# Side-chain choices in a minibinder for a DUF5615 protein

The target is a DUF5615 domain-containing protein from Spirosomataceae.

Target sequence: MKLLIDQNISHRIIPLITQESWDLFHVKDLGLRNADDHEIFRYARQNEFAAVITNDDDFVKLLNLFSSPPKIIWLRTGNCSTEYLAEILSERTVSINEFLESRDFTLYEVLKRTI

Starting binder sequence: GIDVRVRLIRGVPPQLTLAYRDGAGVDYSFIVRIARPVRTRRERRLLTRAAVRIFRLQIEEAQRRRRRAAQ

The predicted pose of the binder on its target:
């Protein structure tokens, strides 16, 4: 499954995630560095990305306007390290895969875990 | 046993919020948007079951990783 990582998440997250079922792409590596969120959403749809991974609610608004695909994985964790984000995603790989395959759900929100 | 608390937030689009606290006192949450309006109680029960299934996978995976890290 192809997943597109938004500008505001570091591209350095990609080597920190070892998940065979995920093909991770960053907007920087696709010539979308200066694209607005609508252009990125459209690109993700046209190029058969399963989801956009973002920390920004603008993609949720685009999902409202244009529907899935792509789905949105919204990281509502606040400012955190790239390593922490990679850990959060890595501990959710099975549930994210089930979400991505579902016909019932379009947005997956990730909250910061409390201890 | 898993006592998952489930709330349906009605709206356009509707949303399910799931919460669980495990025996070690760790809190988990899971929020998903439903792709279409929920019109019947049967639809609500099926969607709740589907969301709970996904949430249990998240909990189990997180607990497994936590146990591995503690070794």
């Amino acid at each position: 499954m192809k997943l597109l990582i938004d500008q505001n998440i570091s591209h350095r997250i990609i080597p920190l995630i070892t998940q065979e079922s995920w093909d991770l792409f960053h907007v920087k590596d696709l010539g979308l560095r200066n694209a607005d969120d609508h252009e990125i959403f459209r690109y993700a749809r046209q190029n058969e990305f399963a989801a956009v991974i973002t920390n920004d609610d603008d993609f949720v608004k685009l999902l409202n306007l244009f529907s899935s695909p792509p789905k949105i994985i919204w990281l509502r964790t606040g400012n955190c390290s790239t390593e922490y984000l990679a850990e959060i995603l890595s501990e959710r790989t099975v549930s994210i895969n089930e979400f991505l395959e579902s016909r019932d759900f379009t947005l997956y929100e990730v909250l910061k875990r409390t201890i | 046993g898993i006592d998952v608390r489930v709330r349906l937030i009605r709206g356009v689009p509707p949303q399910l919020t799931l919460a669980y606290r495990d025996g070690a006192g760790v809190d988990y949450s899971f929020i998903v948007r439903i792709a279409r309006p929920v019109r019947t109680r049967r639809e609500r029960r099926l969607l709740t079951r589907a969301a709970v299934r996904i949430f249990r996978l998240q909990i189990e995976e997180a607990q497994r990783r936590r146990r591995r890290a503690a070794q």

All structures and binding effects described here are computed predictions, and nothing has been measured.

## The binder's helix near the target's R92 and V94

What does L57->W do to a binder leucine that rests against the target's V94, S95 and E98? Computed binding goes down, and the starting design remains the running best. The variant cannot be placed reliably on the target, so its contacts are unknown. Tryptophan's fused rings may be too bulky here.

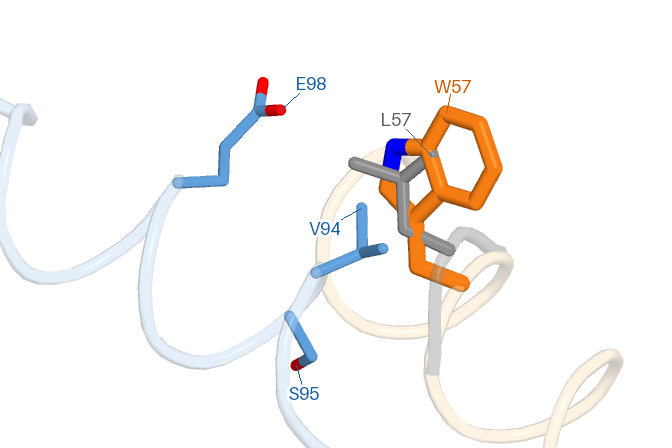
L57->W beside the target's V94, S95 and E98, with the old side chain gray, the new one orange and target residues blue. Throughout, dashed lines are the polar contacts of just the one model drawn; the description keeps to bonds found in a majority of the models.

Next door, the binder's Q58 lies against the target's R92 and hydrogen-bonds to it, so how does Q58->T fare? Predicted affinity falls sharply, and no dependable complex emerges. Threonine is probably too short to reach R92 as glutamine does, and its branch near the backbone suits a helix poorly.

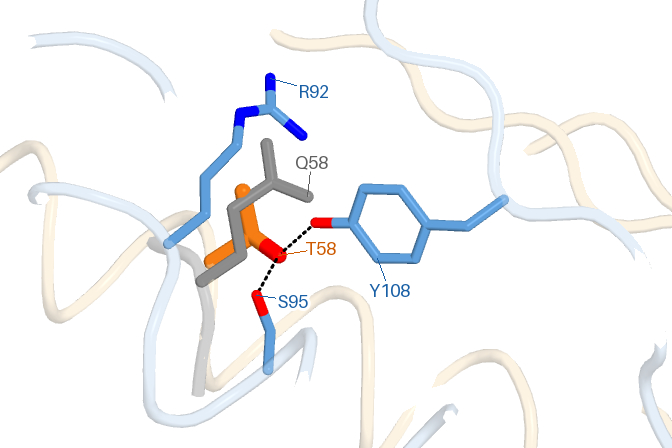
Q58->T with the target's R92, S95 and Y108.

## The paired strands and the target's F105

Does I34->V matter, given that this binder strand residue touches the target's F105? Computed binding is about the same, and the change is not kept. Valine only grazes the target's D104, F105 and T106, while the binder's L16 now meets F105. One contact may be making up for the other.

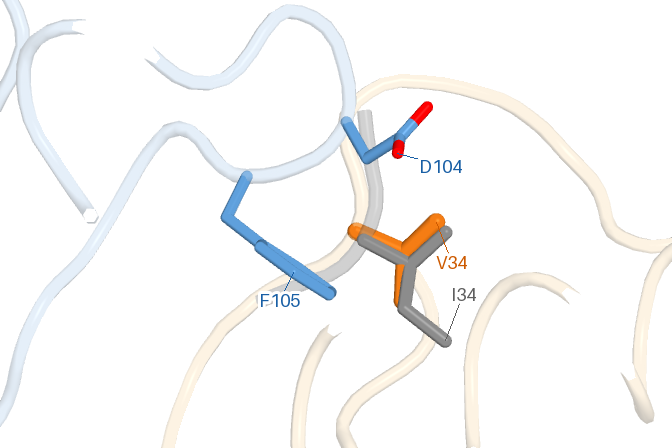
I34->V near the target's D104 and F105.

The binder's A50 meets that same F105 from the helix, so what follows from A50->T? The change is predicted to weaken binding. Threonine still touches the ring, the binder's L16 joins it, and the binder's Q58 gains a hydrogen bond to the target's Y108. These contacts do not explain the loss, though threonine's lower preference for helices might.

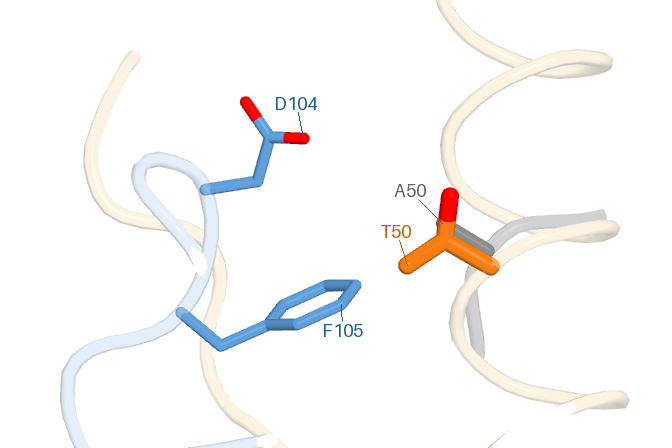
A50->T next to the target's D104 and F105.

What about I31->F, where the binder's isoleucine forms a backbone hydrogen bond with the target's E109 and leans on E109 and L111? It comes out behind the running best in the prediction. Phenylalanine touches both target residues, but the backbone bond is gone. Making room for the ring may pull the paired strands out of alignment.

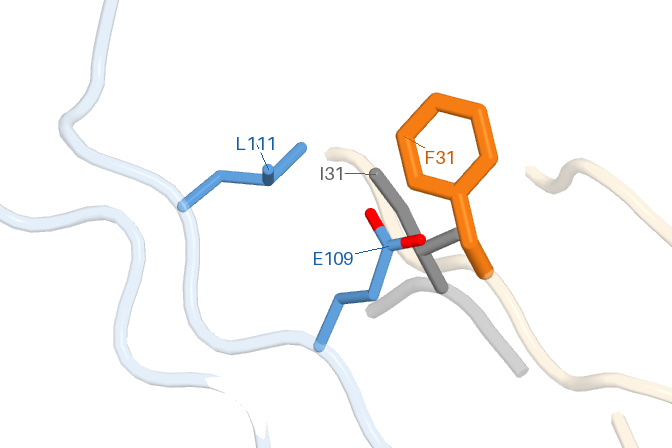
I31->F alongside the target's E109 and L111.

The binder's R33 pairs its backbone with the target's T106 and L107, hydrogen-bonds to N64 and touches L63 and L107, so what does R33->P do? Computed binding drops steeply, leaving no trustworthy arrangement of the two proteins. Proline lacks a backbone amide hydrogen and restricts the chain's shape. It probably disrupts the strand pairing as well as removing arginine's side-chain contacts.

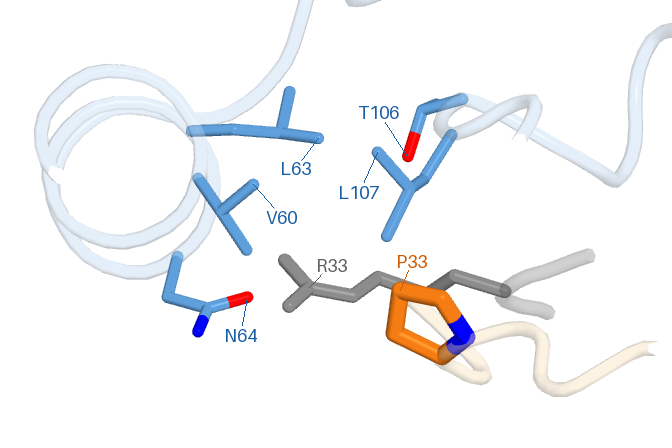
R33->P among the target's V60, L63, N64, T106 and L107.

## Polar side chains on the binder's helix

What happens with E61->Q, where the binder's glutamate touches the target's E91, R92 and V94 and hydrogen-bonds to T93 and the backbone of T93 and V94? Predicted affinity rises, making this the running best. Glutamine keeps those contacts and adds a hydrogen bond to the backbone of the target's S90. The likely reason is that its amide can donate a hydrogen bond, which charged glutamate cannot. Removing a negative charge near the target's E91 may also contribute.

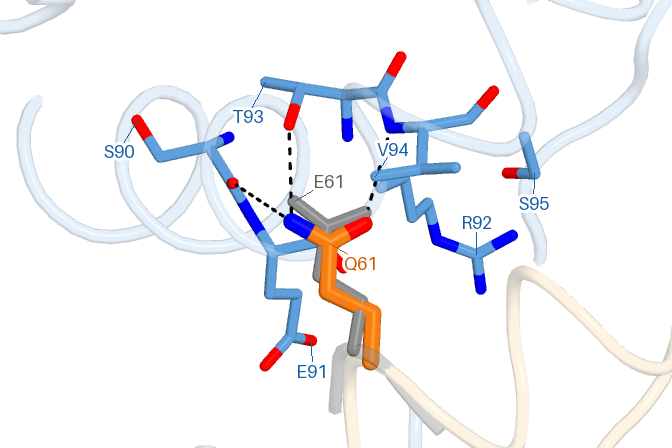
E61->Q beside the target's S90 through S95.

How does R53->K affect a binder position that forms a salt bridge with the target's E98? The prediction hardly moves, so arginine stays. Lysine makes the same bridge, suggesting that either long, positive side chain can serve.

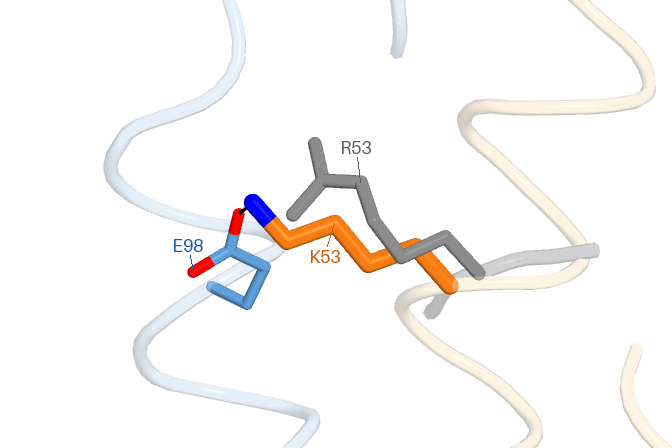
R53->K with the target's E98.

## Where the binder's strand and helix meet the target

Back at the binder's I31, with its backbone bond to the target's E109 and its contacts with E109 and L111, what does I31->L bring? It is expected to hurt binding. Leucine preserves the backbone bond but loses L111, and a new salt bridge between the binder's R65 and the target's E87 does not make up the difference. Both leucine and phenylalanine lack isoleucine's branch at the first side-chain carbon, a shape that favors strands and may matter here.

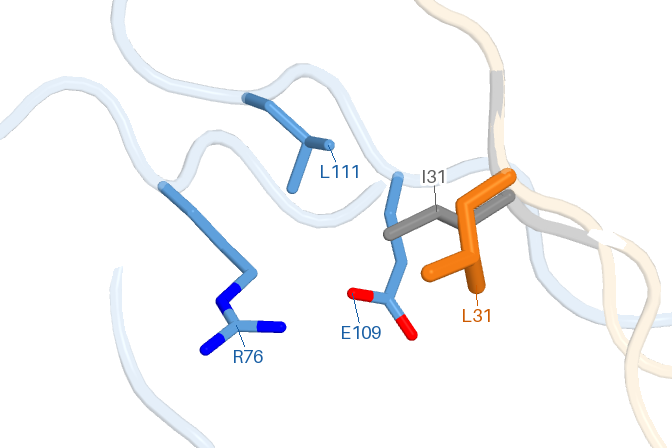
I31->L near the target's R76, E109 and L111.

The binder's V32 touches the target's F105, so what comes of V32->L? Computed binding goes up, and L32 joins Q61 in the running best. Leucine reaches the target's F99 and Y108 as well as F105, probably filling this aromatic pocket more completely. On the binder's helix, A62 now touches the target's E91, and R65 forms a salt bridge with the target's E87.

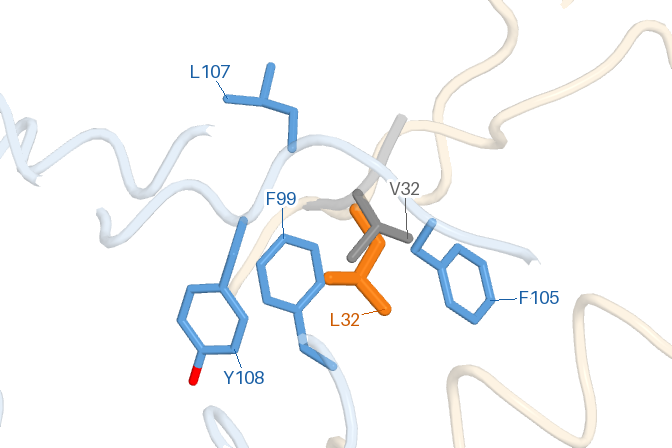
V32->L among the target's F99, F105, L107 and Y108.

What is the effect of R53->N/Q61->L, which replaces both the binder's salt-bridge partner for the target's E98 and its hydrogen-bond partner for S90, T93 and V94? The pair comes out far behind in the prediction, with no reliable bound structure. Leucine's side chain cannot hydrogen-bond, and neutral asparagine cannot form a salt bridge. Either loss could matter, and this trial does not separate them.

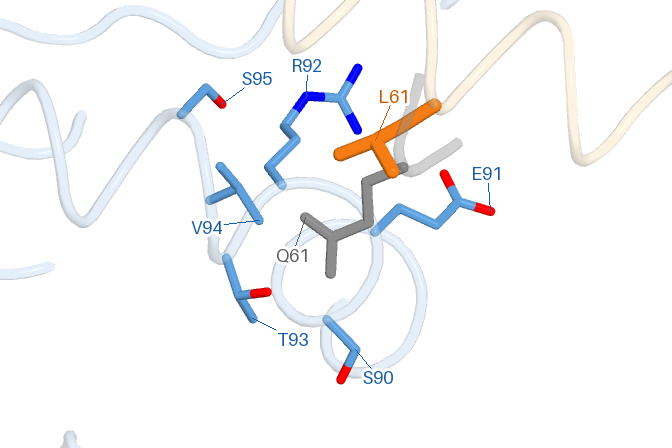
Q61->L, one change of the pair, beside the target's S90 through S95.

How does A51->F play out where the binder's alanine sits against the target's F105? Predicted affinity falls a long way, and the binder's placement becomes too uncertain to read contacts from. A methyl group probably lets the helix approach F105 closely, whereas a phenyl ring would crowd it.

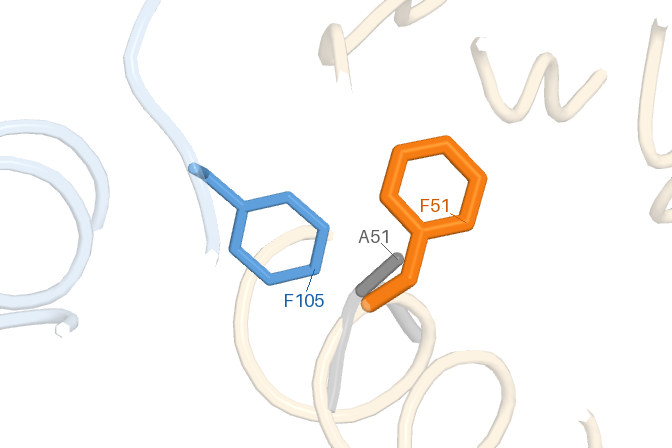
A51->F next to the target's F105.

The binder's I54 lies against the target's S95, E98 and F105, so what does I54->Y do? Computed binding probably goes down, though this result is less certain, and isoleucine stays. Tyrosine keeps E98 and F105 and trades S95 for the target's F99 and S102. Meanwhile the binder's A51, L57 and Q61 lose contact with the target's F105, S95 and R92, respectively. The larger ring may prop the helix away from the surface.

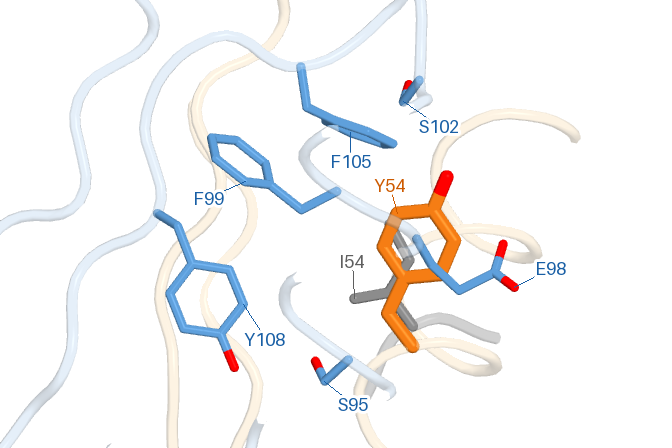
I54->Y with the target's S95, E98, F99, S102, F105 and Y108.

What does F30->L do at a binder strand position that touches the target's Y108? It is predicted to strengthen binding greatly and is carried into the running best. Leucine still meets Y108. Elsewhere, the binder's L16 and R33 gain contact with the target's F105 and L63, respectively, and the backbone of the binder's I54 hydrogen-bonds to the target's S95. The binder's R66 also no longer sits close to the target's like-charged R113. A smaller side chain at position 30 may let the whole interface settle together.

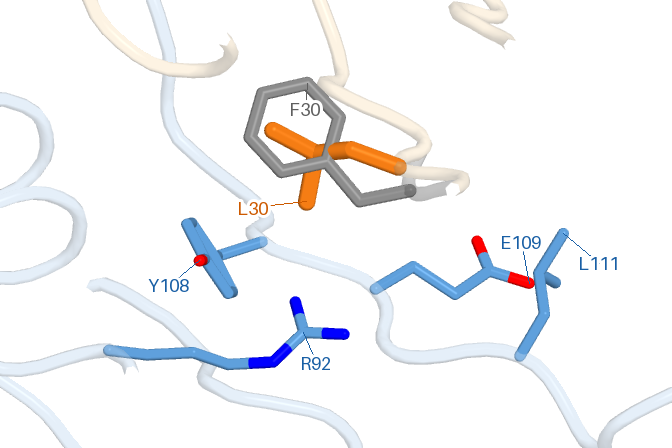
F30->L near the target's R92, Y108, E109 and L111.

## Around the edges of the interface

Does R64->E make a difference, when this binder helix residue has no lasting contact with the target? Predicted affinity stays about level, and the running best is unchanged. Glutamate finds no steady partner either, which probably explains why reversing the charge does so little.

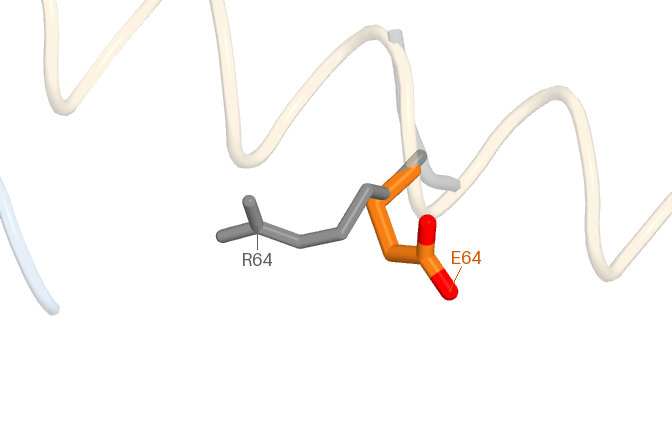
R64->E, with no target residue near enough to be drawn.

And what of I34->A/R64->E, which combines that charge reversal with shortening the binder isoleucine that touches the target's F105? This variant comes out ahead in the prediction, and both changes enter the running best. Alanine only brushes the target's D104, F105 and T106, and the binder's E64 still has no partner. The binder's L16 and R33 lose their respective contacts with the target's F105 and L63.

Since R64->E alone makes little difference, I34->A is the likelier cause, although the two could act together. The contacts do not explain the gain, and the level result for valine in an earlier background cautions against assuming that smaller is always better here.

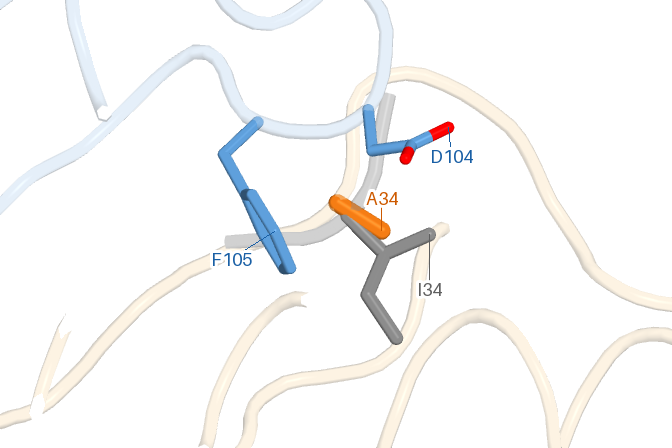
I34->A, one change of the pair, near the target's D104 and F105.

The backbone of the binder's S29 hydrogen-bonds to the target's R92, so what results from S29->W? Computed binding is essentially unchanged, and serine is retained. Tryptophan lies against the target's L111, but the bond to R92 is no longer seen. The new nonpolar contact may roughly offset that loss.

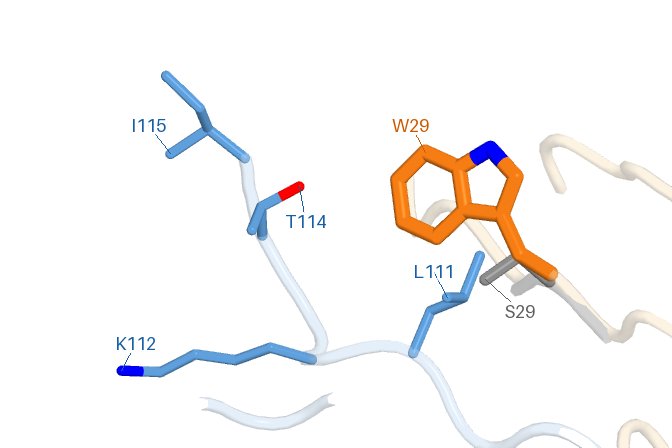
S29->W with the target's L111, K112, T114 and I115.

How does L57->Y fare at the binder leucine that rests on the target's V94, S95 and E98? It roughly ties with the running best in the prediction and is not adopted. Tyrosine touches the same residues, while the binder's R53 loses its close packing against E98. The site seems to accept a single ring without benefit. Tryptophan's poorer result comes from the starting background, so size may not be the only difference.

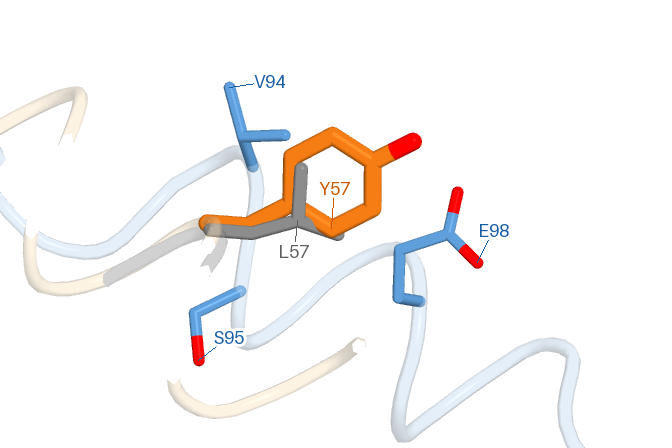
L57->Y beside the target's V94, S95 and E98.

## The interface as a whole

The best design overall carries F30->L/V32->L/I34->A/E61->Q/R64->E. Its predicted binding is far stronger than that of the start, and its interface is modelled with confidence.

Final binder sequence: GIDVRVRLIRGVPPQLTLAYRDGAGVDYSLILRAARPVRTRRERRLLTRAAVRIFRLQIEQAQERRRRAAQ

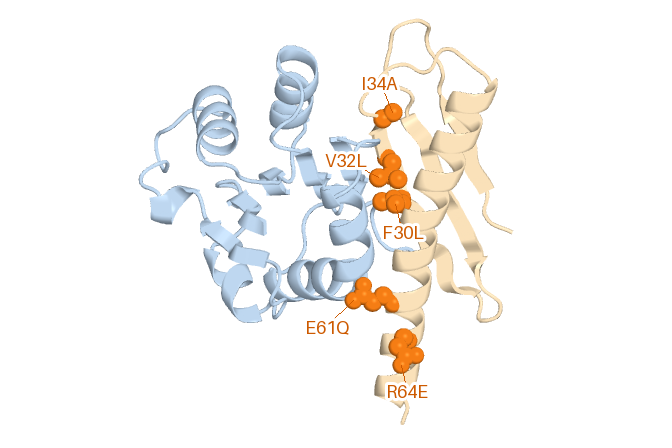
The final complex, with the target pale blue, the binder pale orange and side chains that differ from the start as orange spheres.

The predictions favor a binder strand whose backbone pairs with the target's T106, L107 and E109, using isoleucine at 31 and arginine at 33. Leucines at binder positions 30 and 32 suit the aromatic patch formed by the target's F99, F105 and Y108. Position 34 can be as small as alanine, at least alongside E64.

On the binder's helix, they favor alanines at 50 and 51 against the target's F105, probably isoleucine at 54, and leucine or tyrosine at 57. Glutamine at 58 suits the target's R92, and glutamine at 61 suits the backbone around its S90, T93 and V94. Either arginine or lysine at 53 can pair with the target's E98.

The predictions argue against proline in the pairing strand, leucine or phenylalanine at 31, threonine at 50 or 58, phenylalanine at 51, tryptophan at 57, and giving up the charge at 53 together with the hydrogen bonds at 61.